Designing a minibinder for a Sphingomonadales phosphohistidine phosphatase

A lone tryptophan, carried on a loop among arginines and lysines, is the landmark of this site on a phosphohistidine phosphatase from Sphingomonadales.

Target sequence: MKTLTLLRHAKSGWDDPVTRDFDRPLNAKGKRAAEAVGRNMRSLELAFDHVVASPAVRVGETLDAVVAGYGRTLAPVWERRIYLASAATLLDVVHELPAEAQRVLLVGHNPGLEDLVLMLVPATPAGLRALVEEKYPTATLAEMTFDIADWSAVAPGGGALSRFVRPRDLDPSLGPDER

The starting binder, 65 residues long: MDDYEEYRRMLDEARRSGRPSEEAMERLRQLLMKMEKEMRMPDDDDKEDDMYTYLEAGKLALEQQ

A model of the two together, with the target as the first chain:
């Protein structure tokens, strides 16, 4: 059994926009949310043997904050194709994961992450997938399991969504701001 | 939003191709202009971030022509 855990980068700032989207940093709420996710990963005793991440600034800052809560390093392999990737491109990255990797963390961007979950996990009446259909928030962890021997066998409909952990699930004050 | 989903699909295909046709890039430009003119931002800042980021990616792709 292989486990693919997706993490959407945490909330970014709009107040002091940089010239390029690639360089947008986290805001303060985003840092707090990412740290809370890290603490939850620690309490759940999650472990990853391979980490692949978008090189965008907000993803790097998300990982830094997660590590602060998690208490262990996450040594990412930076993969430029994840930056603003579609689900199809994300699946290409997944198919190229090392065969020996069993528990992979992939850190990236929406809507590609949301679309990937909805591609890989079959629809069922009531379940965690319905939460993803509604919204995949920033700093949200989605864990999928596959009964496969090699990552090249990951296919549409072949996964089971085993966790979906939003910042609001950990601390209600970390939910979305009203507009 | 049919236009947004078509835009996303076309942008992804253009980025994967490396050599998108002139017709494909013109269609992408038309969709981008239409969405910027007619688009209603979602109530939710997480969903708004997705839209804005994807629109920015499309603008960058078109500028590289």
């Amino acid at each position: 059994m292989k486990t693919l855990t997706l993490l959407r980068h945490a909330k970014s700032g709009w107040d002091d926009p940089v010239t390029r989207d690639f360089d947008r940093p986290l805001n303060a709420k985003g840092k707090r949310a990412a740290e809370a996710v890290g603490r939850n990963m620690r309490s759940l005793e999650l472990a990853f043997d391979h980490v692949v991440a978008s090189p965008a600034v907000r993803v790097g800052e998300t990982l830094d904050a997660v590590v602060a809560g998690y208490g262990r390093t996450l040594a990412p392999v930076w993969e430029r194709r994840i930056y603003l990737a579609s689900a199809a491109t994300l699946l290409d990255v997944v198919h190229e994961l090392p065969a020996e990797a069993q528990r992979v963390l992939l850190v990236g961007h929406n809507p590609g992450l949301e679309d990937l979950v909805l591609m890989l996990v079959p629809a069922t009446p009531a379940g965690l997938r319905a939460l993803v259909e509604e919204k995949y928030p920033t700093a949200t962890l989605a864990e999928m399991t596959f009964d496969i021997a090699d990552w090249s066998a990951v296919a549409p409909g072949g996964g089971a969504l085993s966790r979906f952990v939003r910042p609001r699930d950990l601390d209600p004050s970390l939910g979305p701001d009203e507009r | 939003m049919d236009d947004y989903e078509e835009y996303r699909r076309m942008l992804d295909e253009a980025r994967r191709s490396g050599r998108p046709s002139e017709e494909a890039m013109e269609r992408l430009r038309q969709l981008l202009m239409k969405m910027e003119k007619e688009m209603r931002m979602p109530d939710d800042d997480d969903k708004e971030d997705d839209m804005y980021t994807y629109l920015e990616a499309g603008k960058l792709a078109l500028e590289q022509q």

Every structure and binding effect here is predicted by computation, and none is measured. The binder meets the target mainly through its first and third helices. Swaps are always in the binder, and each candidate is compared with the baseline, the best design so far.

The first candidate changes tyrosine 54 to histidine, leucine 60 to glutamate and glutamine 64 to alanine, all in helix 3. Only Tyr54 has a steady partner, target Pro111. The candidate ranks worse. Its placement on the target is uncertain, and the three effects cannot be separated.

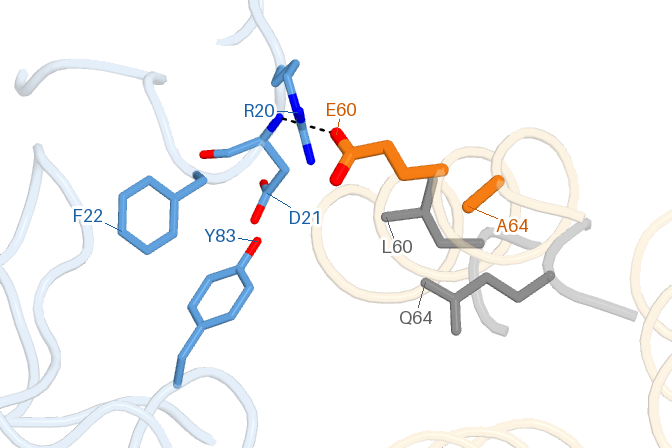
Leucine 60 to glutamate and glutamine 64 to alanine near target Arg20, Asp21 and Tyr83, with old side chains gray, new ones orange and target residues blue. Each close-up shows one of several predicted models, with close polar atoms joined by dashes; only those that persist from model to model count as bonds in the text.

Next comes aspartate 46 to tryptophan, early in helix 3. The aspartate forms salt bridges with target Lys11 and Lys135 and also contacts target Arg8, Pro137 and Thr138. The swap is predicted to be harmful. No reliable complex emerges, plausibly because a bulky neutral ring cannot replace a carboxylate between two lysines.

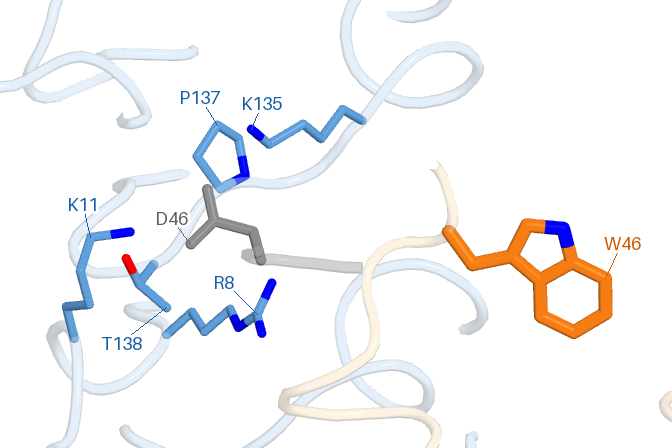
Aspartate 46 to tryptophan, overlaid on the baseline pose, near target Lys11, Lys135 and Thr138.

Aspartate 50 to glutamine is paired with alanine 57 to glycine in helix 3. Asp50 makes a salt bridge to target Arg8 and a hydrogen bond to target Asn110, while Ala57 grazes target Leu84. This is a poorer predicted binder, with no dependable pose. Lost charge or a more flexible helix could be responsible.

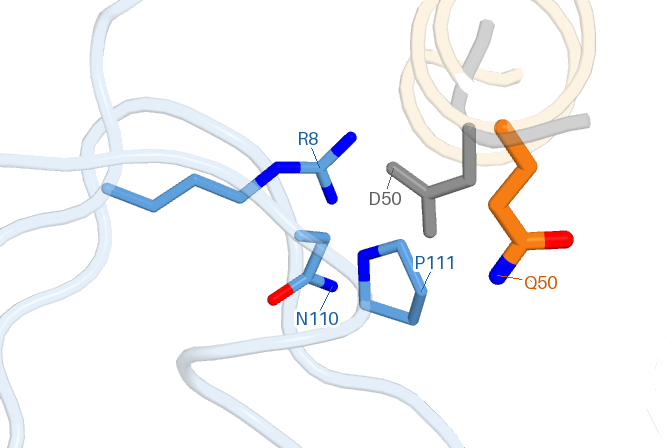
Aspartate 50 to glutamine beside target Arg8, Asn110 and Pro111.

Where a loop enters helix 3, a candidate changes aspartate 44 to asparagine, aspartate 45 to glutamate and glutamate 48 to methionine. The original acids pair with target Lys135, Lys11 and Arg179, respectively. It is expected to be a weaker binder. Its contacts are unresolved, but removing two negative charges probably suits this basic patch poorly.

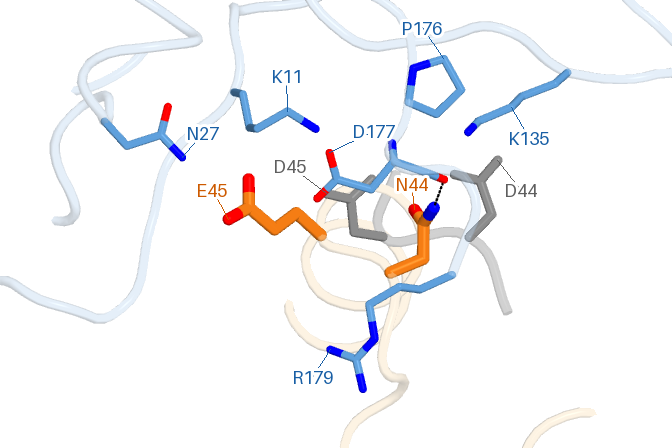
Aspartate 45 to glutamate and aspartate 44 to asparagine near target Lys11, Lys135 and Arg179.

Another helix 3 candidate takes tyrosine 52 to lysine, threonine 53 to serine and leucine 62 to isoleucine. Tyr52 rests on target Trp14, Thr53 hydrogen-bonds to target Arg24 and touches target Leu84, and Leu62 has no steady partner. The modelled interface improves, and all three swaps are kept. Lys52 still lies against the tryptophan, and Ser53 adds a hydrogen bond to target Asp21. Binder Asp49 and Tyr54 gain hydrogen bonds to target Trp14 and the target Leu84 backbone, though binder Asp46 and Lys47 lose some contacts. The helix may be settling differently, but no single swap can be credited.

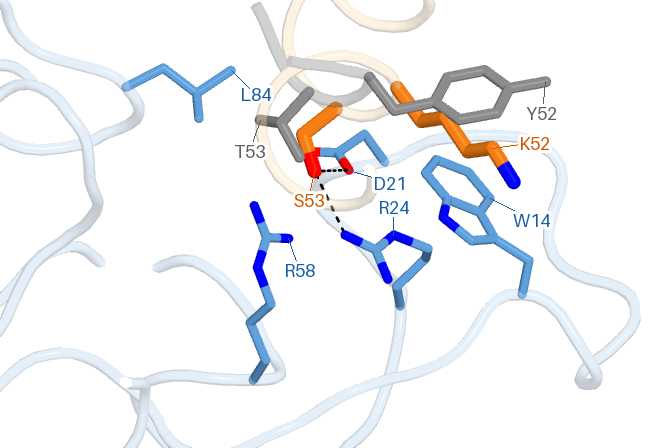
Threonine 53 to serine and tyrosine 52 to lysine among target Trp14, Asp21, Arg24 and Leu84.

Glutamate 13 to tyrosine alters a helix 1 residue with no lasting target contact. The ranking is essentially unchanged, and the baseline stays. The tyrosine finds no partner either.

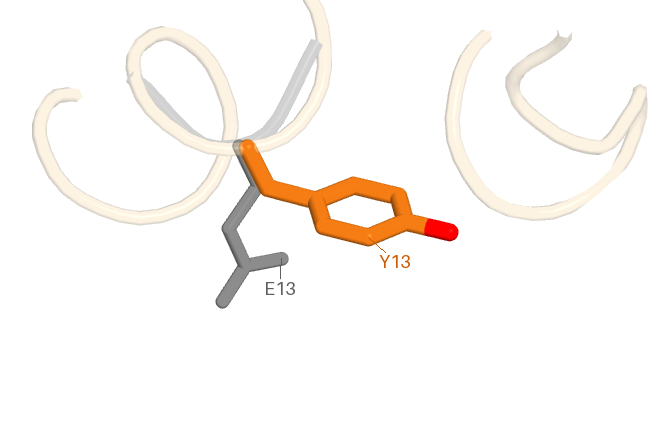
Glutamate 13 to tyrosine, with no target residue near enough to draw.

Serine 53 to tryptophan replaces a residue nestled against target Asp21, Arg24 and Leu84. This candidate ranks far worse. It cannot be placed reliably, probably because the indole is too large for the space.

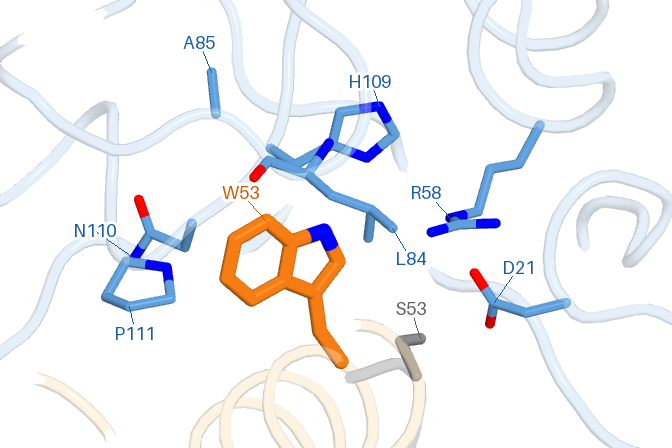
Serine 53 to tryptophan among target Asp21, Arg58, Leu84 and Asn110.

Leucine 60 to glutamate now appears alone, replacing a side chain that holds nothing on the target. The swap is predicted to be helpful and joins the baseline. Glu60 lies against target Arg20 and hydrogen-bonds to the backbone of target Asp21, apparently extending the interface. The first candidate's setback therefore likely came from its other swaps, although the background differed.

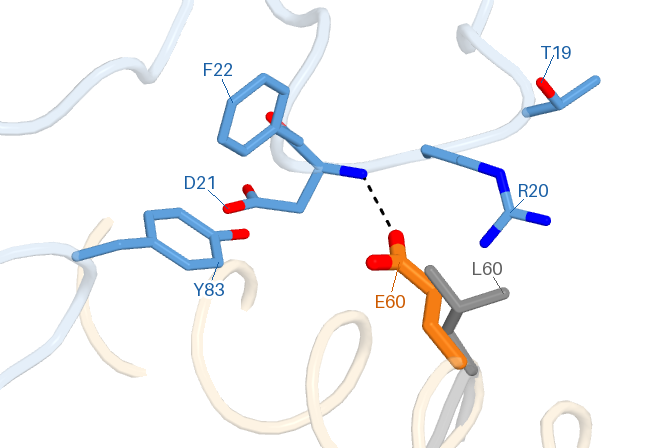
Leucine 60 to glutamate beside target Arg20 and Asp21.

Aspartate 44 to glutamate comes with alanine 57 to glycine. Asp44 pairs with target Lys135, and Ala57 lightly brushes target Asp21, Tyr83 and Leu84. The result is a much poorer predicted binder, without a trustworthy pose. Charge is conserved, so the suspects are the longer acid and glycine's tendency to loosen helices.

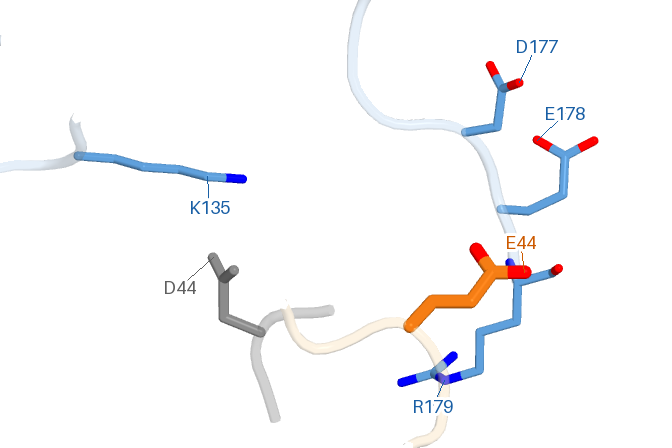
Aspartate 44 to glutamate, overlaid on the baseline pose, near target Lys135, Asp177 and Arg179.

In helix 1, arginine 9 to leucine replaces a residue lacking a steady target partner. The candidate ranks better and becomes the baseline. Leu9 only skims target Ser86, but binder Asp12 gains contact with target Ala85 and a hydrogen bond to the target Ser86 backbone, so the benefit may be indirect.

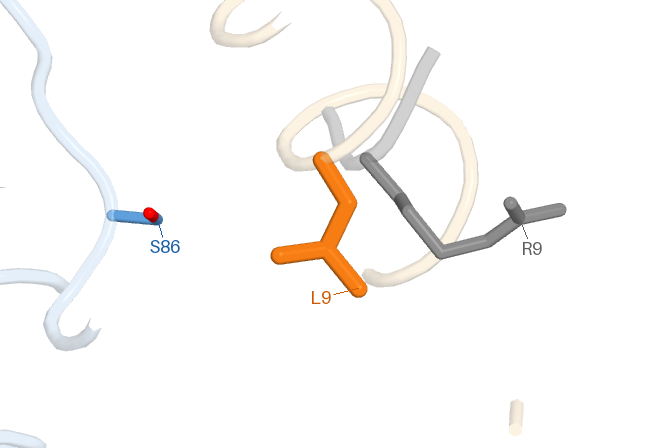
Arginine 9 to leucine near target Ser86.

Arginine 29 to lysine, in helix 2, accompanies glutamate 56 to methionine, in helix 3. Arg29 makes no regular target contact, while Glu56 leans on target Trp14. This is expected to be a stronger binder, and both swaps carry forward. Met56 spreads across target Trp14, Arg20 and Asp21, although binder Ser53 loses its bond to target Arg24. With Lys29 still unengaged, the flexible, nonpolar methionine is the likelier contributor, but it is not tested alone.

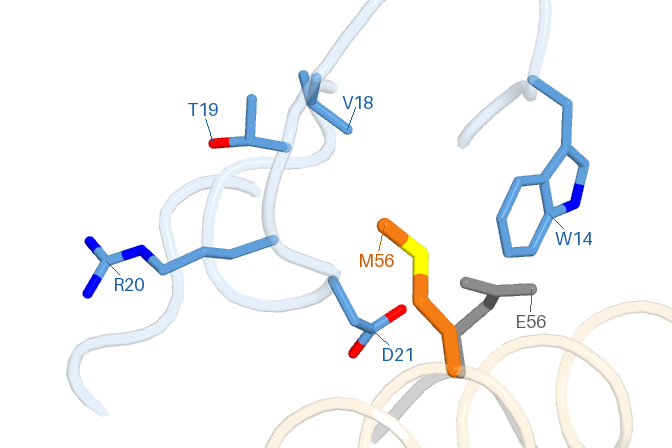
Glutamate 56 to methionine beside target Trp14, Arg20 and Asp21.

Aspartate 44 to glutamate returns, with tyrosine 54 to asparagine. Asp44 holds target Lys135, while Tyr54 covers target Leu84 and Pro111 and hydrogen-bonds to that leucine's backbone. The modelled interface deteriorates sharply, leaving no credible pose. Losing the aromatic ring could explain this, but so could the longer acid, now present in two large setbacks.

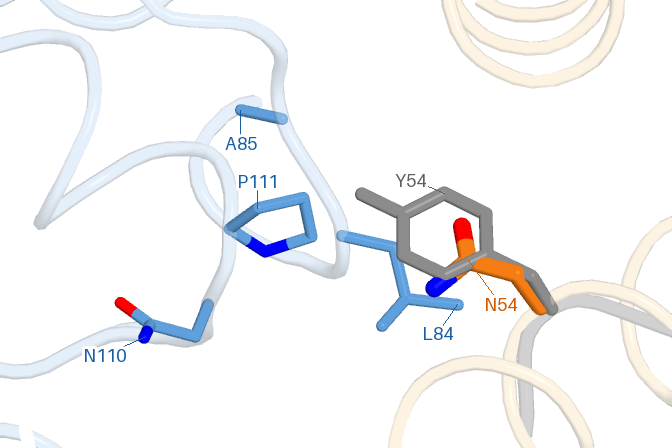
Tyrosine 54 to asparagine near target Leu84 and Pro111.

The next candidate combines leucine 9 to glutamine with aspartate 46 to tyrosine. Leu9 just reaches target Ser86, and Asp46 engages target Arg8, Lys11, Lys135 and Thr138. Together the swaps are predicted to be very harmful. Gln9 has no steady contact, and Tyr46 merely rests on target Lys135, while binder Asp44, Asp49 and Met56 each lose a contact. The missing salt bridges are the likely cause, consistent with tryptophan at position 46.

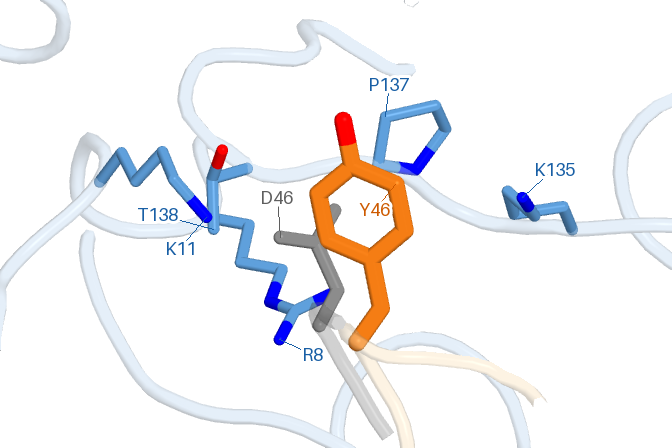
Aspartate 46 to tyrosine among target Arg8, Lys11, Lys135 and Thr138.

Arginine 8 to threonine shortens a residue in the binder's helix 1 that lies against target Pro111. The candidate ranks worse. Thr8 makes no steady contact, presumably because it cannot span the gap.

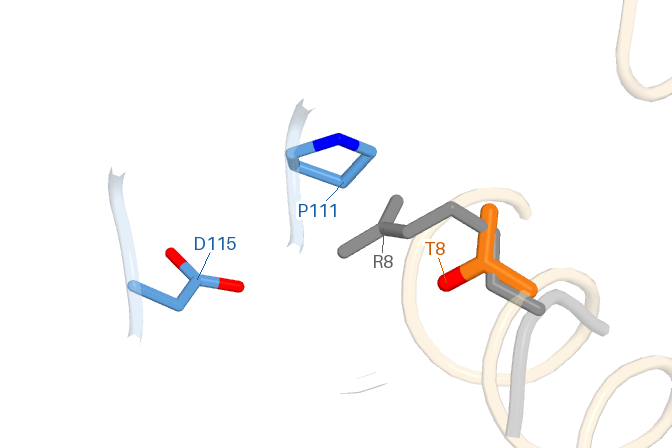
Binder arginine 8 to threonine near target Pro111 and Asp115.

Arginine 15 to leucine, in helix 1, comes with glutamate 22 to proline, in helix 2. Arg15 touches target Tyr83 and hydrogen-bonds to its backbone, while Glu22 has no regular partner. This is a better predicted binder, and both swaps are kept. Leu15 stays against the tyrosine without the hydrogen bond, Pro22 remains unengaged, and binder Asp12 loses its bond to the target Ser86 backbone. The contacts do not explain the gain, though nonpolar packing or a stiffer scaffold might.

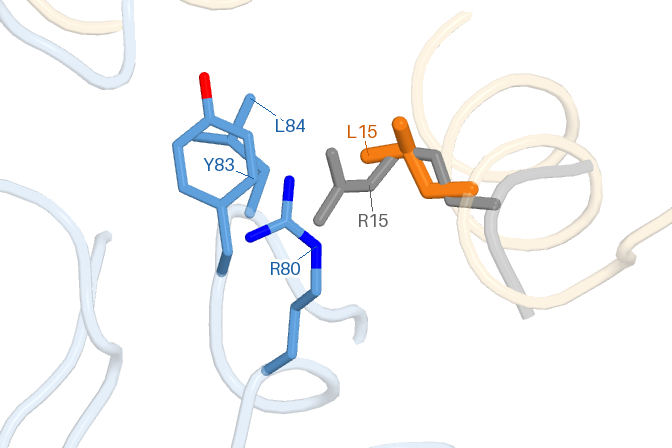
Arginine 15 to leucine beside target Arg80, Tyr83 and Leu84.

That candidate is the best overall and ranks far better than the start. It carries Leu9, Leu15, Pro22, Lys29, Lys52, Ser53, Met56, Glu60 and Ile62.

Final sequence: MDDYEEYRLMLDEALRSGRPSPEAMERLKQLLMKMEKEMRMPDDDDKEDDMKSYLMAGKEAIEQQ

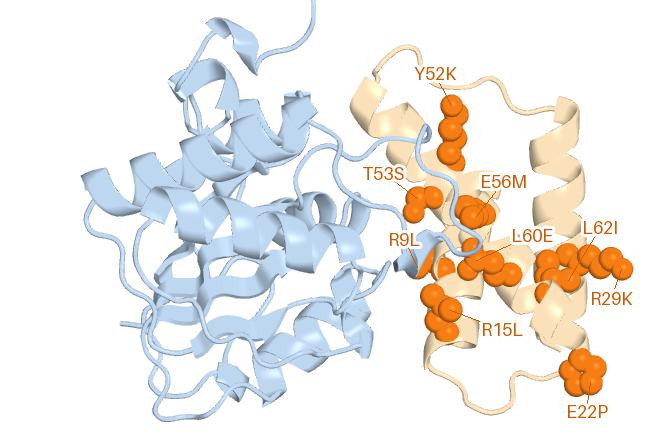
The final complex, with the target pale blue, the binder pale orange and side chains that differ from the start as orange spheres.

The predictions favor short acids facing the target's basic patch: binder Asp46 between target Lys11 and Lys135 and, on evidence from combined swaps only, Asp44 by target Lys135 and Asp50 by target Arg8. Along helix 3 they favor a small polar residue at 53, probably an aromatic at 54 over target Leu84 and Pro111, and glutamate at 60 reaching target Arg20 and Asp21. Long, flexible side chains at 52 and 56 appear to suit target Trp14. In helix 1 they favor arginine's reach at 8 and leucine at 9, with leucine also accommodated at 15 against target Tyr83. The changes to avoid are aromatics at 46, bulk at 53 and a short side chain at 8 and, less certainly, glutamate at 44 or glycine at 57.